Interviewer: Which surface of the chemotaxis protein CheW, from Methanomicrobiales, does this 67-residue minibinder cover?

The target is MHDVVEFALGKENYALDIEYAREIVEMMPITPIPRAPHYLKGIINLRGEITNILDINQMLGISASTEFGGKKIIILSPEACGGENIGIIVDDVYSVIQIHEADIEHLGDSITELSGYIKGILQVSGRGLTEKKDEKNLLIWIDIYRLLSDLLGE

The starting binder is SEEREMLERIAERYYRENEKELKRKGVSLKTVKLNMGILYVFVRKEGLSEEELYERFKRFMERILSN

Computed backbone of the complex, before any changes:
Amino acid sequence: MHDVVEFALGKENYALDIEYAREIVEMMPITPIPRAPHYLKGIINLRGEITNILDINQMLGISASTEFGGKKIIILSPEACGGENIGIIVDDVYSVIQIHEADIEHLGDSITELSGYIKGILQVSGRGLTEKKDEKNLLIWIDIYRLLSDLLGE
Amino acid sequence: SEEREMLERIAERYYRENEKELKRKGVSLKTVKLNMGILYVFVRKEGLSEEELYERFKRFMERILSN
Repeated sequence: MHDVVEFALGKENYALDIEYAREIVEMMPITPIPRAPHYLKGIINLRGEITNILDINQMLGISASTEFGGKKIIILSPEACGGENIGIIVDDVYSVIQIHEADIEHLGDSITELSGYIKGILQVSGRGLTEKKDEKNLLIWIDIYRLLSDLLGE
Repeated sequence: SEEREMLERIAERYYRENEKELKRKGVSLKTVKLNMGILYVFVRKEGLSEEELYERFKRFMERILSN
């Protein structure tokens, strides 16, 4: 059994393991850093601490769409980021849900070799605490720890 | 489930009690519910009563809103 945060990037729905999420905050002005890498949108001051705001779309090979909704920031746990203060900008956050083994469709080794950041595909009904009507959704379950390790390690 | 209903009661109570500040900061009931779900996963093994969990959630949200 796993708990995950369900979120949107571009046209797809994703999930990350909840132990890597610390809190969800509303979009706020981000201070850009001149000449920063494309994945670093900038910084915010979160309760007196500088927090780096990252765009992970490129690492996932997708183009984000901002046309259809307000964005949110998922503040990541320090354990996911080697102690750094990191947030990721996403198109929306939908739910916190429990995943049972029966909901997991495991990917073959060849797919994991191509991406390396996808743990599997989740087939889930409804949306956690938001009480949406039951409907199966496909979520791309990402390995946020590995993604950030690769992104920030070089 | 009973846990889901409890968490929703806590989130909705918090929203009602703090609606003016939450609206001023653009924080929706949906976002309050999401953060209740996150907190619960980290504290559910502590055996908290509903009121103890509400007080924990209040402190959690006060920290979030202090930006």

Designer: Mostly strands: the target's R22 to E26 and D92 to V96, plus D3 and I18. The binder's second helix lies across them, and its third reaches R47. All structures and binding outcomes here are computed predictions, not measurements. Each candidate is compared with the parent, the best design so far.

Interviewer: The binder's L34, in helix 2, rests against the target's V93 and S95. What's the verdict on L34->F?

Designer: Unfavorable: weaker predicted binding. No reliable placement emerges, perhaps because the rigid ring needs more room than the strand allows.

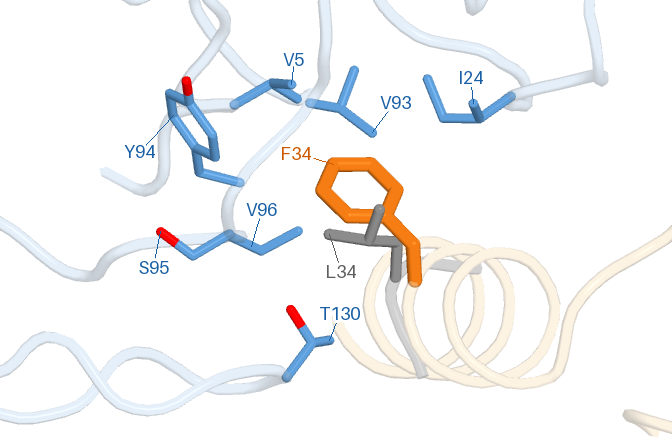
L34->F near the target's I24, V93 and S95, with the old side chain gray, the new one orange and target residues blue. The close-ups each come from a single predicted structure, whose polar contacts are dashed; the text counts only contacts that most of the models share.

Interviewer: E8, in helix 1, grazes the target's E131. Is E8->L better, worse or equivalent?

Designer: Equivalent in the prediction. Leucine only brushes the target's T130, so this position seems peripheral.

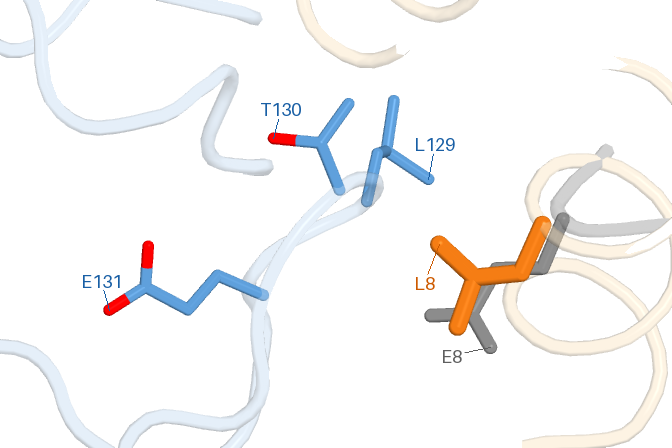
E8->L beside the target's T130 and E131.

Interviewer: V41, in helix 2, contacts the target's D3 and I18. R63, in helix 3, meets the target's R47 and sits near R22, both positive like itself. Is V41->N/R63->Y bad news?

Designer: It's neutral news, as modelled. N41 keeps only I18, Y63 hydrogen-bonds to R47, and the binder's I38 gains the target's A21 and R22. Relief of charge repulsion might offset a lost contact, but the effects can't be separated.

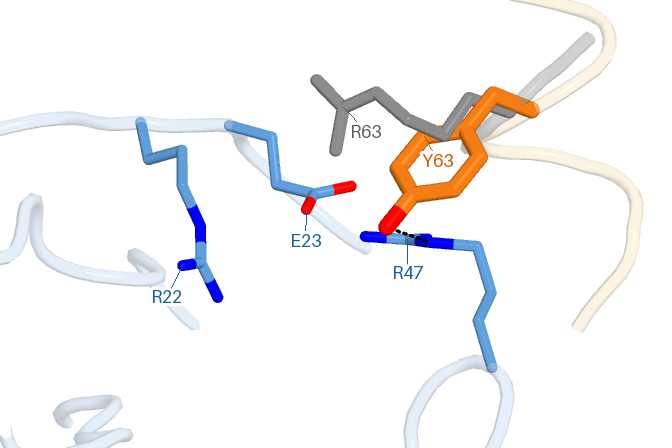
R63->Y among the target's R22, E23 and R47.

Interviewer: Loop residue V27 skims the target's E26, and L34 lies against V93 and S95. Does V27->P/L34->T reduce affinity?

Designer: Yes, predicted affinity falls, with no dependable binding arrangement. Proline could constrain the loop, or threonine, which branches near the backbone, could disturb the helix.

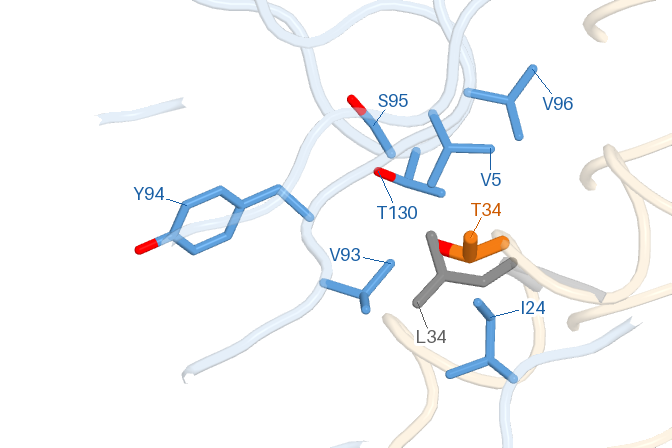
L34->T near the target's I24, V93 and S95.

Interviewer: With V41->A, at the contact with the target's D3 and I18, would the binder hold more firmly?

Designer: Yes, far more firmly in the prediction, and this becomes the parent. Alanine keeps both partners. I infer that its small, helix-friendly side chain lets the helix settle more comfortably.

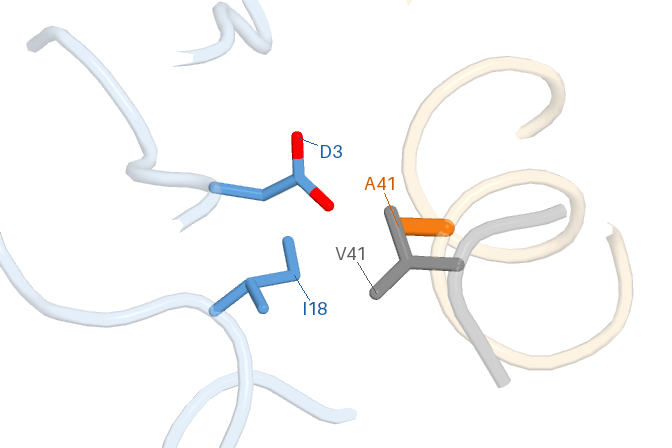
V41->A beside the target's D3 and I18.

Interviewer: K30, in helix 2, forms a salt bridge with the target's D92 and hydrogen-bonds to V93's backbone. S66, in helix 3, grazes R47. Your verdict on K30->M/S66->A?

Designer: Unfavorable: computed binding weakens. A66 rests against R47 and the binder's L34 reaches the target's K72, but M30 has no lasting partner. Losing lysine's polar bonds without replacement may be the cost, though both edits are in play.

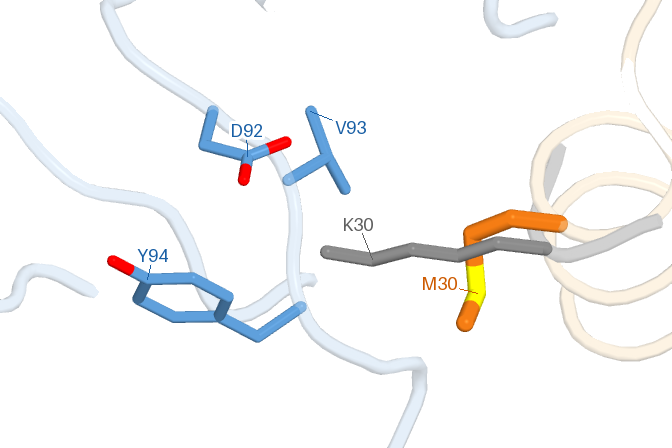
K30->M near the target's D92, V93 and Y94.

Interviewer: In this parent, L34 touches the target's I24, V93 and S95. How do you rate L34->Q?

Designer: A worse binder, by prediction. Glutamine keeps I24 and V93 but loses S95. It hydrogen-bonds to V93's backbone while the binder's K30 stops doing so. A long polar side chain may fit poorly between these hydrophobic neighbors.

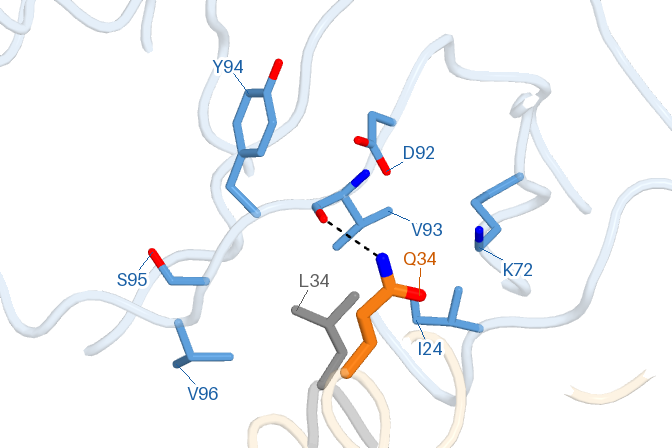
L34->Q among the target's I24, V93 and S95.

Interviewer: Neither K33 in helix 2 nor K58 in helix 3 consistently touches the target. Does K33->Y/K58->E spell trouble?

Designer: No, predicted binding rises, and both edits enter the parent. Y33 lies against the target's L129, while E58 stays out of contact. Added hydrophobic contact is plausible as a cause, but the charge changes could also matter.

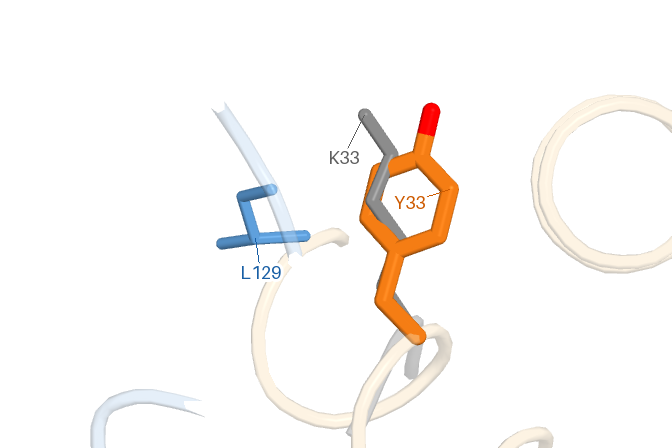
K33->Y beside the target's L129.

Interviewer: L34 contacts the target's I24, V93 and S95, and I38, a helical turn along, contacts E23 and I24. Does L34->M/I38->V lower affinity?

Designer: Yes, modelled affinity drops sharply. M34 lies along V93, Y94 and S95, V38 shifts to I18, and the binder's R44 gains the target's Q98. Both edited residues leave I24, suggesting a helix displaced from a useful hydrophobic contact.

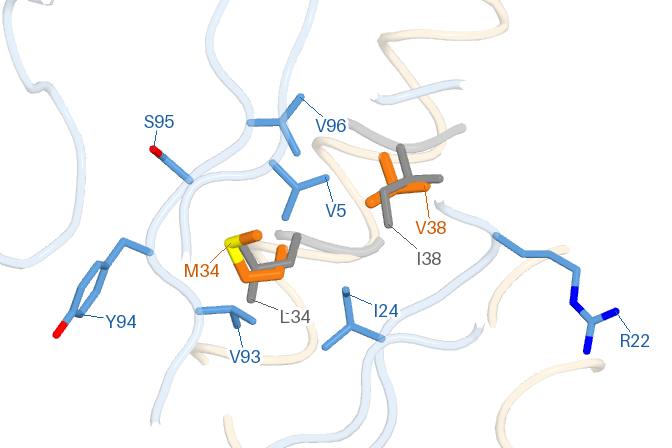
L34->M and I38->V near the target's I24, V93 and S95.

Interviewer: T31, in helix 2, hydrogen-bonds to the target's E26. I38 covers E23 and I24, and R63 now pairs with E23 while touching R47. Would T31->K/I38->G/R63->Y tighten the hold?

Designer: No, the predicted hold is far weaker, with no trustworthy placement. Glycine removes a hydrophobic side chain and tends to destabilize helices, but the other edits also disturb contacts, so blame is uncertain.

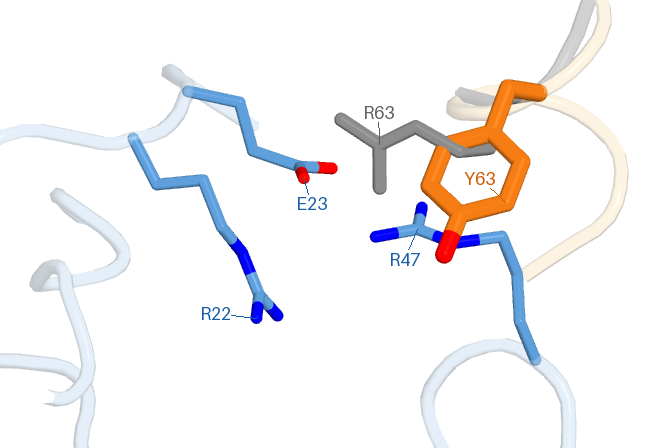
R63->Y, overlaid on the earlier design's pose, near the target's R22, E23 and R47.

Interviewer: R4, in helix 1, brushes the target's G128. K30 bonds to D92 and V93, and I64, in helix 3, rests against E23. What's the call on R4->K/K30->H/I64->E?

Designer: Unfavorable: weaker binding is expected. K4 makes no lasting contact, and H30 moves to Y94. E64 forms a salt bridge with R47 but sits near the negative E23, and the binder's N67 loses the target's L46 and R47. Repulsion and lost contacts may together outweigh the gains.

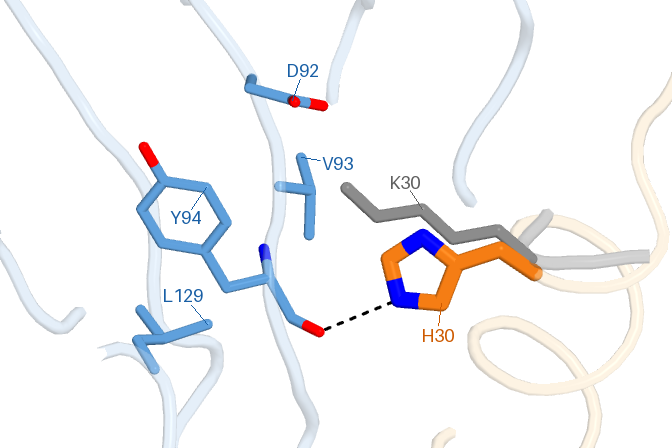
K30->H near the target's D92, V93 and Y94.

Interviewer: L34 still meets the target's I24, V93 and S95. Is L34->A an improvement, a setback or a tie?

Designer: A predicted improvement, and the new parent. Alanine only grazes I24, V93 and V96. The binder's T31 gains I24, although K30 loses its bond to V93. Space seems limited here: phenylalanine and glutamine each fare worse, while alanine may let neighboring residues seat better.

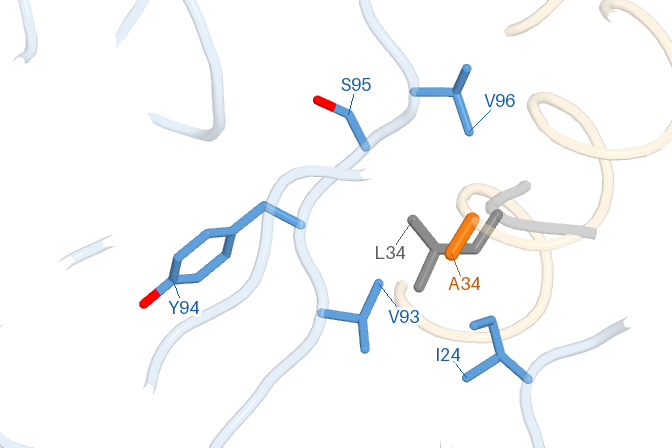
L34->A near the target's I24, V93 and V96.

Interviewer: T31 now touches the target's I24 and hydrogen-bonds to E26. Does T31->S hurt?

Designer: Yes, computed binding suffers badly. Serine keeps the hydrogen bond but loses the close fit against I24 and E26. The binder's A41 also loses D3, and F42 loses I18. Threonine's methyl group probably helps position the whole helix.

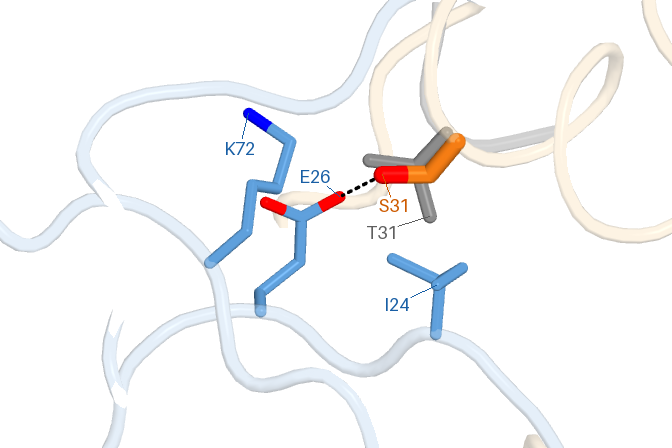
T31->S beside the target's I24, E26 and K72.

Interviewer: In helix 2, G37 skims the target's V96, I38 contacts E23 and I24, and A41 meets D3 and I18. Does G37->L/I38->F/A41->N cost affinity?

Designer: Yes, predicted affinity falls steeply, and no convincing complex forms. All three side chains grow, so crowding is a reasonable guess, without a clear culprit.

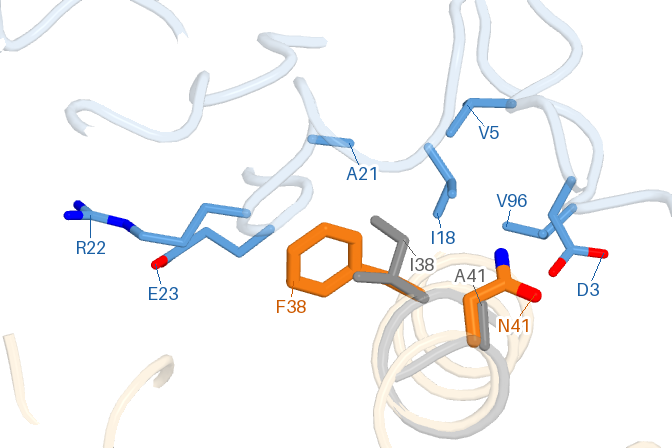
I38->F and A41->N, overlaid on the earlier design's pose, near the target's D3, I18 and E23.

Interviewer: K30 pairs with the target's D92, G37 grazes V96, and F42, also in helix 2, lies against I18. Would K30->S/G37->A/F42->K give a firmer grip?

Designer: Yes, firmer as modelled, and all three join the parent. S30 and the binder's T31 hydrogen-bond to the target's K72. A37 nestles against V96, and K42 keeps I18 while bonding to A21's backbone. The binder's I38 trades E23 for I18. New hydrogen bonds and a steadier helix may outweigh the lost salt bridge, though no edit earns credit alone.

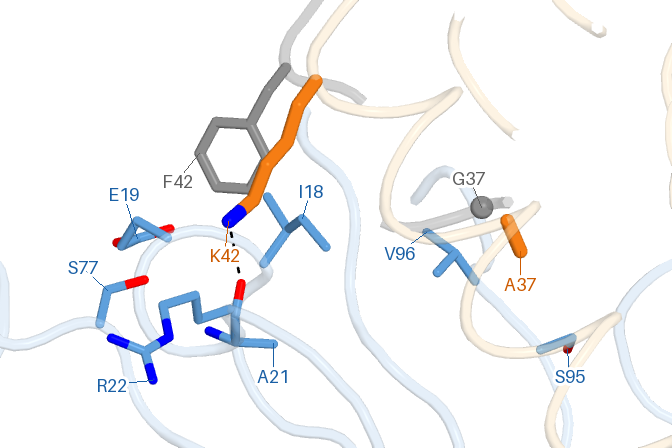
F42->K and G37->A near the target's I18, A21 and V96.

Interviewer: I64 rests against the target's E23. What's the verdict on I64->V?

Designer: Indifferent: no real predicted change, so the parent stays. Valine keeps E23, which the binder's F60 now touches too. Isoleucine's extra carbon seems dispensable.

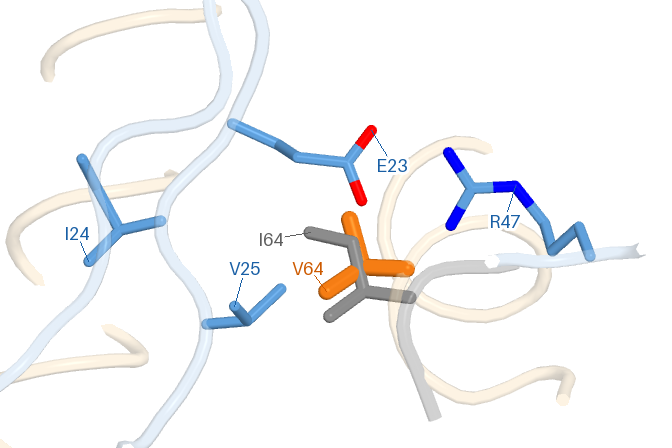
I64->V near the target's E23 and R47.

Interviewer: Which design comes out best overall?

Designer: The one carrying K30->S/K33->Y/L34->A/G37->A/V41->A/F42->K/K58->E. Its predicted binding is far better than the starting binder's, with a confidently modelled interface.

Its sequence is SEEREMLERIAERYYRENEKELKRKGVSLSTVYANMAILYAKVRKEGLSEEELYERFERFMERILSN

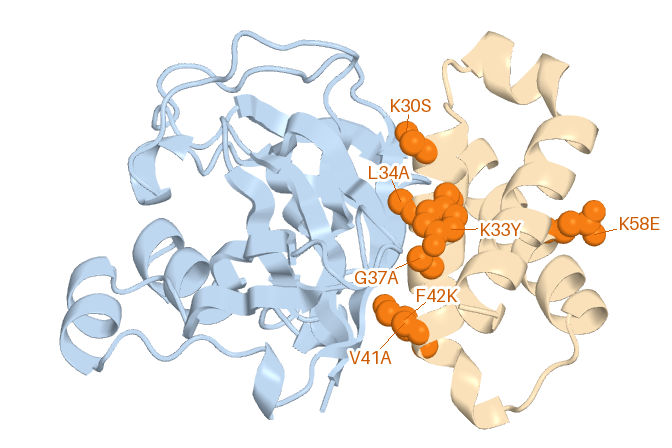
The final complex, with the target pale blue, the binder pale orange and side chains that differ from the start as orange spheres.

Interviewer: What does this target want from a binder?

Designer: The predictions favor a second helix with small side chains facing the strands: alanine at binder positions 34 and 41, against the target's V93 and its D3 and I18. Alanine also fits at 37, against V96, though it arrives with other edits. Between them, the binder's I38 covers I18 and I24, and Y33 ends up against S95. Position 31 favors threonine, offering a hydroxyl to E26 and a methyl for packing near I24.

Polar binder residues surround this center: S28 bonds to the target's E26, S30 to K72, N35 to I24's backbone and K42 to A21's backbone, while R44 pairs with D3. In helix 3, R63 engages E23 and R47, and position 64 accepts isoleucine or valine.

The predictions argue against bulk at 34 and serine at 31. Less certainly, since those edits come in combination, they discourage replacing I38, putting an acid at 64 or leaving position 30 without a polar partner.